Researcher: This site on a DinB family protein from a Gemmatimonadaceae bacterium mixes greasy leucines, valines and prolines with charged arginines. How does a small helical binder cover the first while accommodating the second?

Target: MTATRTPPTVRIPQRQLHEQLITRARRSRERITALARPLDTGRLLQRPAPDSWSAGELLEHLCLSDEVYAEGRRSLVGRGRTDAGAPLREWRPTLLGALMAWSLESPRPLKAPKAFTPGPSPRNGVVEAYLAIDSAVTRQMDDAAALDWRALRMAPPSLPPVVRLNLGDVYRISVIHVERHAAQLERIIAKL

Starting binder: MITKEELHKEMWQQLLNDIEGYLKDAKENYPENYKELKKEVDEFADEYAKLDPEGAAFLKSLK

Predicted starting complex, target first:
Amino acid sequence: MTATRTPPTVRIPQRQLHEQLITRARRSRERITALARPLDTGRLLQRPAPDSWSAGELLEHLCLSDEVYAEGRRSLVGRGRTDAGAPLREWRPTLLGALMAWSLESPRPLKAPKAFTPGPSPRNGVVEAYLAIDSAVTRQMDDAAALDWRALRMAPPSLPPVVRLNLGDVYRISVIHVERHAAQLERIIAKL
Amino acid sequence: MITKEELHKEMWQQLLNDIEGYLKDAKENYPENYKELKKEVDEFADEYAKLDPEGAAFLKSLK
Repeated sequence: MTATRTPPTVRIPQRQLHEQLITRARRSRERITALARPLDTGRLLQRPAPDSWSAGELLEHLCLSDEVYAEGRRSLVGRGRTDAGAPLREWRPTLLGALMAWSLESPRPLKAPKAFTPGPSPRNGVVEAYLAIDSAVTRQMDDAAALDWRALRMAPPSLPPVVRLNLGDVYRISVIHVERHAAQLERIIAKL
Repeated sequence: MITKEELHKEMWQQLLNDIEGYLKDAKENYPENYKELKKEVDEFADEYAKLDPEGAAFLKSLK
């Protein structure tokens, strides 16, 4: 197992985090595009084993996961003020953000919470729906470049509201989550 | 069927267990960062002690 896990006490300039996340997101988008767009409907919906997701179900999971965070992310950006110093200041994860990143980078199998489990029928056009969501997140990161990602905080939807993530956590977790599932998508397709 | 309150409780318990695993992994694989991480876990426990005093005590007891 190649563990490229982030050290638990990451501290980097916000601009550096932004550049890293964009690069990683672009790589994952290219990987998912190459894997998913050639699939006809039959292969998109085919589970490689009874207890495994199809490619379509996996992409639906990614859409559902983003939709849960999208409103909170939009609210954070809307409350933010342009701060020319923010790209140069140190960003660091919240504890929850670091934990979630660690968990998603783990080689161990993870079970999706039931709230994020896809139904048996992915939405029509799930590949393009996911790619549109990916583009929207990337565009938001660029538009938010001069906001203070460490200072803007939101409650995660699945936990009590006293627990907080910062805007950088939300973007970072999104990128790591997609990377994990891009690898899973490759394995699903290899077994078809 | 699971309610929103039940989901929050389940996810909270999972969070506490995951913090324990995270600390163990950090102690083994990132020992130079462990003290800072443990300090953050203790601060988290203090911040949320009113929500779950037993969970906060659990986190503070971890080595």

Modeller: Every structure and binding outcome here is a computer prediction, and none is measured.

Researcher: Binder M11, in the first helix, rests on target P113 and L159. Say whether M11F raises binding.

Modeller: It does, in the prediction. Phenylalanine keeps both contacts and adds target M100 and S158, so its broad ring probably covers the patch better. This mutant becomes the current lead.

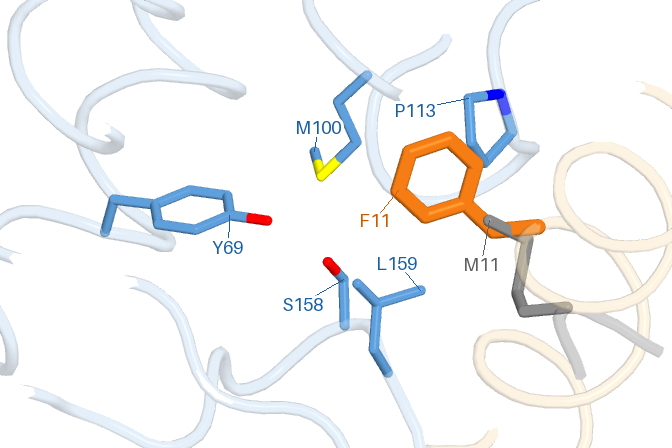
M11F beside target M100, P113, S158 and L159, with the old side chain gray, the new one orange and target residues blue. These views use one predicted model apiece and draw its polar contacts as dashes; the text counts only contacts that most of the models share.

Researcher: E47, in the binder's second helix, lies against target V162. What does E47K do to binding?

Modeller: It weakens predicted binding and is dropped. Lysine finds no stable partner, and binder F11 loses much of its packing. A positive charge may be unwelcome near target R153.

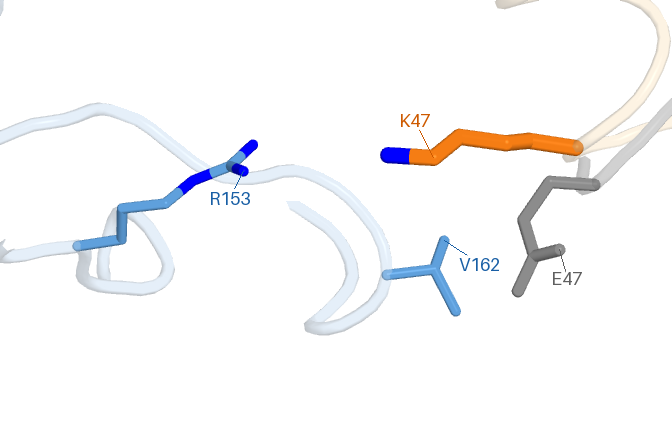
E47K with target R153 and V162.

Researcher: Consider L7Y, where the binder's leucine touches target P113, A115 and S158. Does it raise, lower or preserve binding?

Modeller: Raises it, as modelled, giving a new lead. Tyrosine lies along target S158, L159 and P160, a loop that may suit a flat ring.

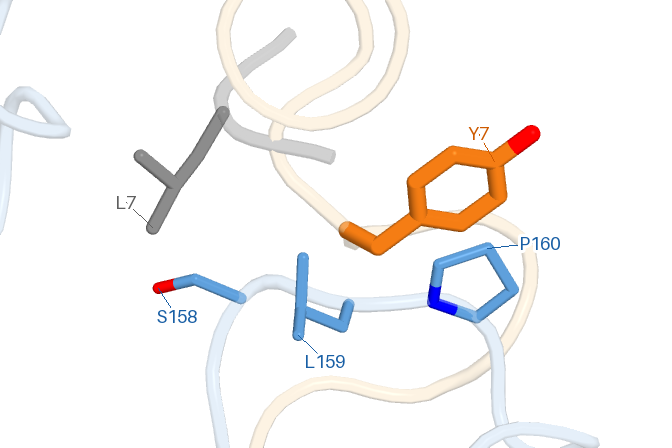
L7Y with target S158, L159 and P160, the old binder overlaid on the new pose.

Researcher: Binder F11 now contacts target P113 and L159. Does going back with F11M raise binding?

Modeller: It doesn't; predicted binding falls sharply, so F11 stays. Methionine only grazes target S158 and L159, and binder W12 and L15 lose contacts too. In this setting, the ring seems to support the surrounding packing.

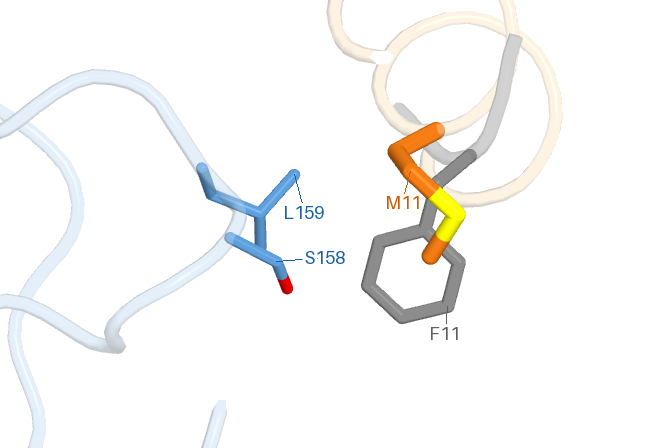
F11M with target S158 and L159, the old binder overlaid on the new pose.

Researcher: What do K4S, F11M, L15A and K50E do together? Neither binder lysine has a steady contact, F11 is as before, and L15 meets target L99, M100 and L159.

Modeller: They strengthen predicted binding, and all are carried forward. S4 and E50 have no lasting contacts, and M11 and A15 only brush the target. However, binder I2 gains target V68 and P157, and binder H8 hydrogen-bonds to the P157 backbone. Smaller side chains may let the helix settle differently, but no single replacement can take the credit. The cost of F11M evidently depends on its companions.

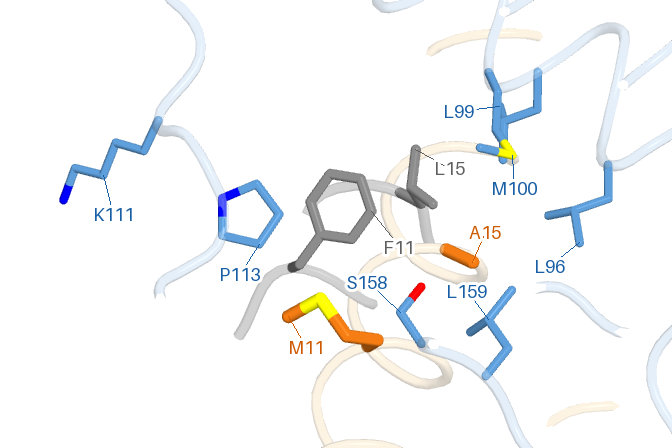
L15A and F11M with target L96, L99, M100, S158 and L159.

Researcher: Consider I19Q, Y30F, E36W and E40H. Binder I19 touches target L99, and Y30 hydrogen-bonds to the R5 backbone and covers P7 and P8. E36 touches target T9 and pairs with R11, while E40 pairs with R92. How does binding respond?

Modeller: It is predicted to drop steeply, with no reliable placement of the binder. Removing both salt bridges, a hydrogen-bonding hydroxyl and a greasy side chain could explain that, though their effects can't be separated. The lead stands.

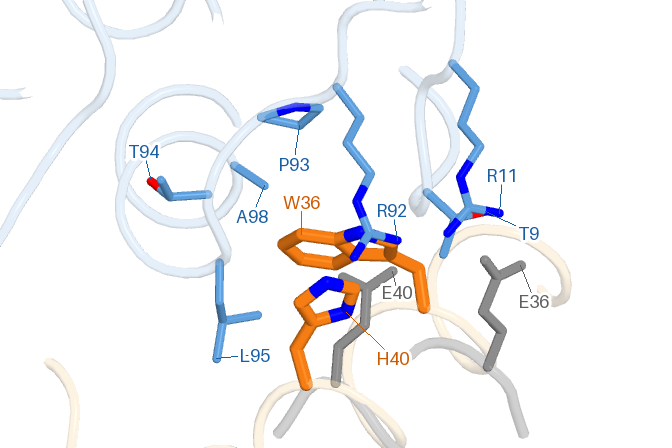
E36W and E40H near target T9, R11 and R92, the mutant overlaid on the earlier pose.

Researcher: Binder Y48 sits on target V162 and V163 and hydrogen-bonds to the R164 backbone. Say whether Y48F raises binding.

Modeller: It doesn't; it greatly lowers modelled binding and is discarded. Phenylalanine keeps only V162, and distant binder I2 loses most of its contacts. A polar group on this ring may help position the binder.

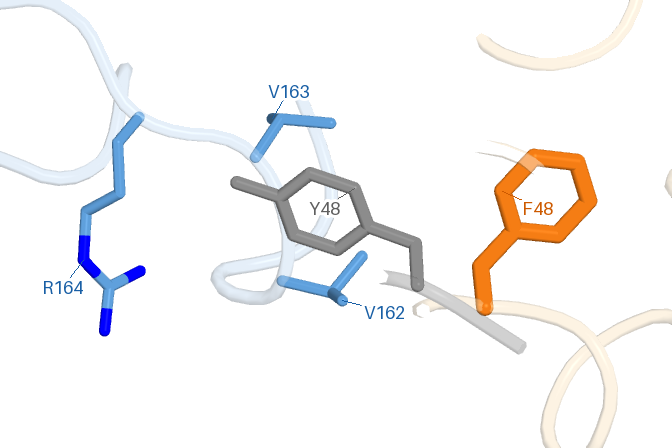
Y48F with target V162, V163 and R164.

Researcher: What do I2T, M11S, D18F and E40R do? Binder I2 nestles among target V68, A115, F116 and P157. M11 grazes the target, D18 touches its L99, and E40 pairs with its R92.

Modeller: They weaken predicted binding severely, so none is kept. T2 loses its hold, while S11 and F18 make much the same contacts as before. R40 trades the salt bridge for a hydrogen bond to the target P93 backbone. The lost greasy anchor and reversed charge are plausible causes.

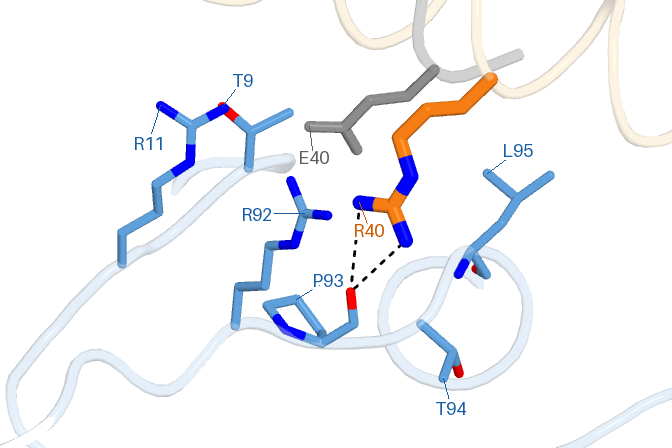
E40R with target R11, R92 and P93.

Researcher: Consider Y22F, A26I, E40K and E47R. Binder Y22 contacts target P8, A98, L99 and W102, and E40 pairs with R92. A26 skims target P8, and E47 skims R153. Is binding raised, lowered or preserved?

Modeller: Lowered heavily, by prediction, and the lead is unchanged. The binder shifts, with I26 reaching target P8 and R47 reaching V162, but F22 loses P8. K40 puts a positive charge beside target R92, and repulsion probably contributes.

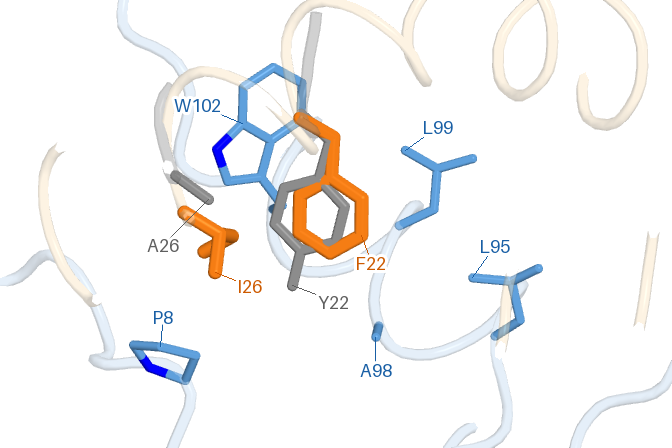
Y22F and A26I with target P8, A98, L99 and W102.

Researcher: Back at binder Y48, which holds target V162, V163 and the R164 backbone, does Y48H raise binding?

Modeller: It doesn't; computed binding is about flat, and tyrosine stays. Histidine touches only V163, so the R164 hydrogen bond appears dispensable. Polarity may be what histidine and tyrosine offer that phenylalanine lacks, though the contacts don't establish this.

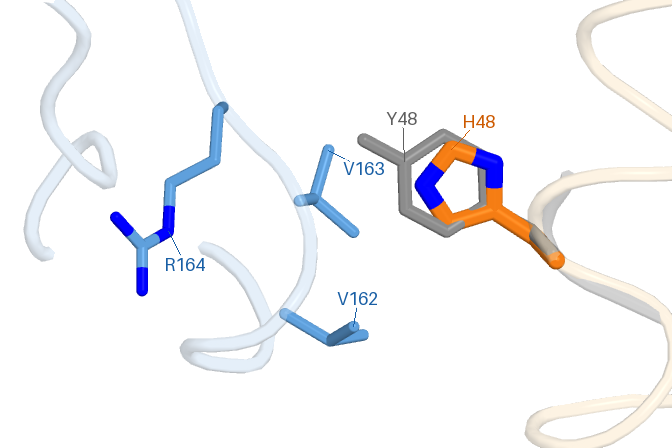
Y48H with target V162, V163 and R164.

Researcher: Binder D18 leans on target L99. What does D18N do to binding?

Modeller: Nothing notable; predicted binding holds steady, and D18 remains. Asparagine is similar in size and makes the same contact, suggesting the charge matters little.

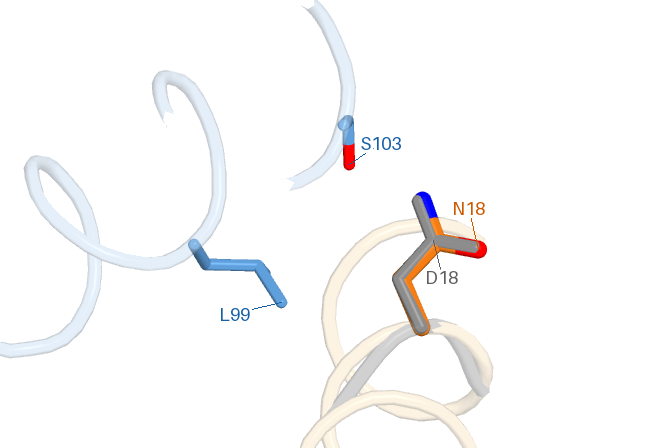
D18N with target L99 and S103.

Researcher: Consider W12L, where the binder's tryptophan spans target P160 and V163. Which way does binding go?

Modeller: Far down in the prediction, so W12 is retained. Leucine reaches only V163, the binder moves, and its H8 loses the bond to target P157. The wide indole probably braces the helix against this loop.

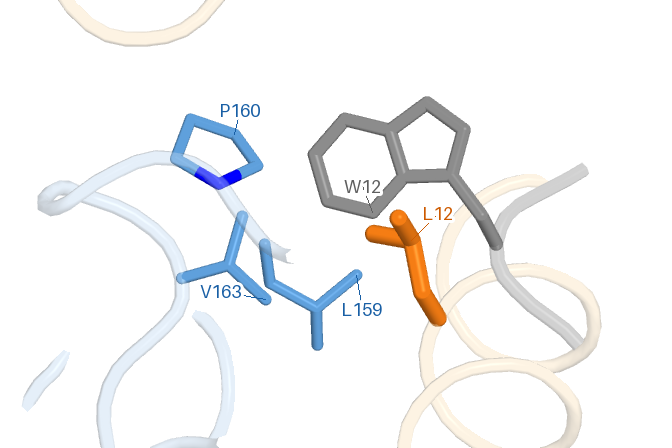
W12L with target L159, P160 and V163.

Researcher: Say whether Y48W raises binding, given the binder tyrosine's contacts with target V162, V163 and R164.

Modeller: It doesn't; expected binding is much lower, and the lead holds. Tryptophan moves onto target P160, which binder H8 and W12 lose as the pose changes. It may be too bulky for this position.

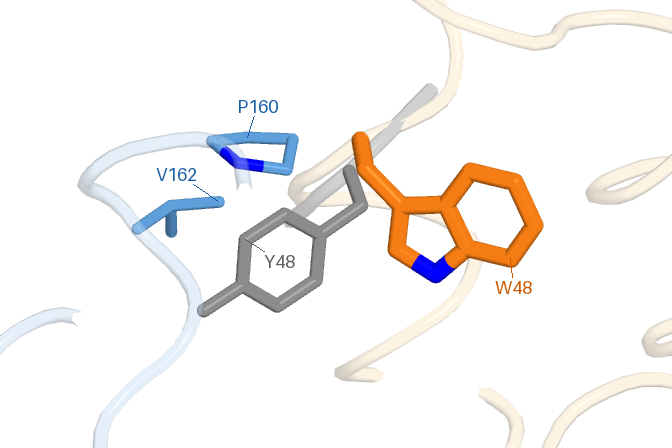
Y48W with target P160 and V162, the old binder overlaid on the new pose.

Researcher: What about I19W, E36Y, F44L and Y48F together? Binder I19 touches target L99, F44 touches L95, E36 meets T9 and R11, and Y48 holds V162 through R164.

Modeller: They greatly weaken modelled binding and are set aside. The binder is displaced, with W19 adding target L95, L44 adding V162 and F48 moving to P160. Y36 forfeits the salt bridge. Extra greasy contacts apparently don't compensate, and Y48F was already costly alone.

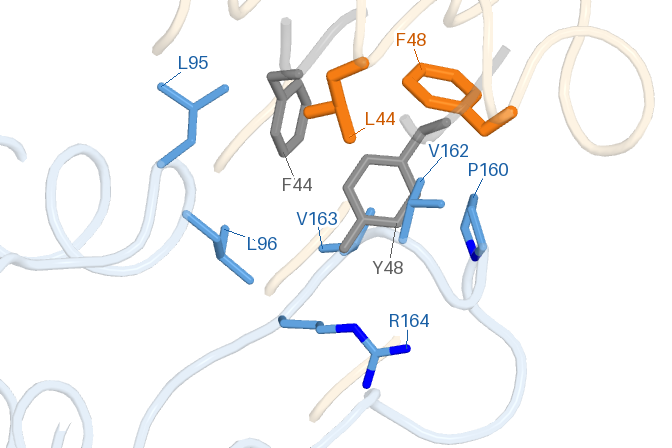
F44L and Y48F with target L95, P160, V162 and R164.

Researcher: Consider Y22S, at the binder ring that contacts target P8, A98, L99 and W102. Does it raise, lower or preserve binding?

Modeller: Lowers it drastically in the prediction, leaving no trustworthy pose, so Y22 stays. Serine is probably too small to bridge the target's N-terminal loop and its helix.

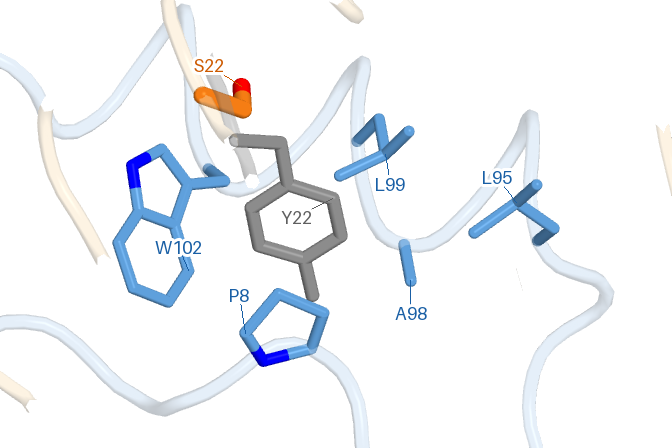
Y22S with target P8, A98, L99 and W102.

Researcher: Which design comes out best?

Modeller: The mutant carrying K4S, L7Y, L15A and K50E, with methionine restored at position 11. It is predicted to bind far better than the start, with a confidently modelled interface.

Final binder: MITSEEYHKEMWQQALNDIEGYLKDAKENYPENYKELKKEVDEFADEYAELDPEGAAFLKSLK

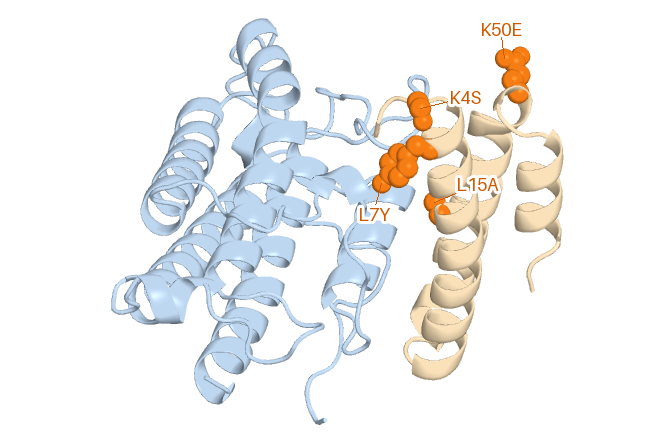
The final complex, with the target pale blue, the binder pale orange and side chains that differ from the start as orange spheres.

Researcher: What does this target want from a binder?

Modeller: The predictions favor large aromatics at binder positions 12 and 22, over target P160 and the L99 and W102 patch respectively. They also favor tyrosine at 7 and tyrosine or histidine at 48. Position 18 accepts aspartate or asparagine, while the choice at 11 depends on context.

With less certainty, because these changed only in groups, they favor greasy side chains at 2 and 19, tyrosine at 30, and glutamates at 36 and 40 facing target R11 and R92. They disfavor shrinking the rings at 12 or 22, phenylalanine or tryptophan at 48, and positive charge at 47 or, probably, 40.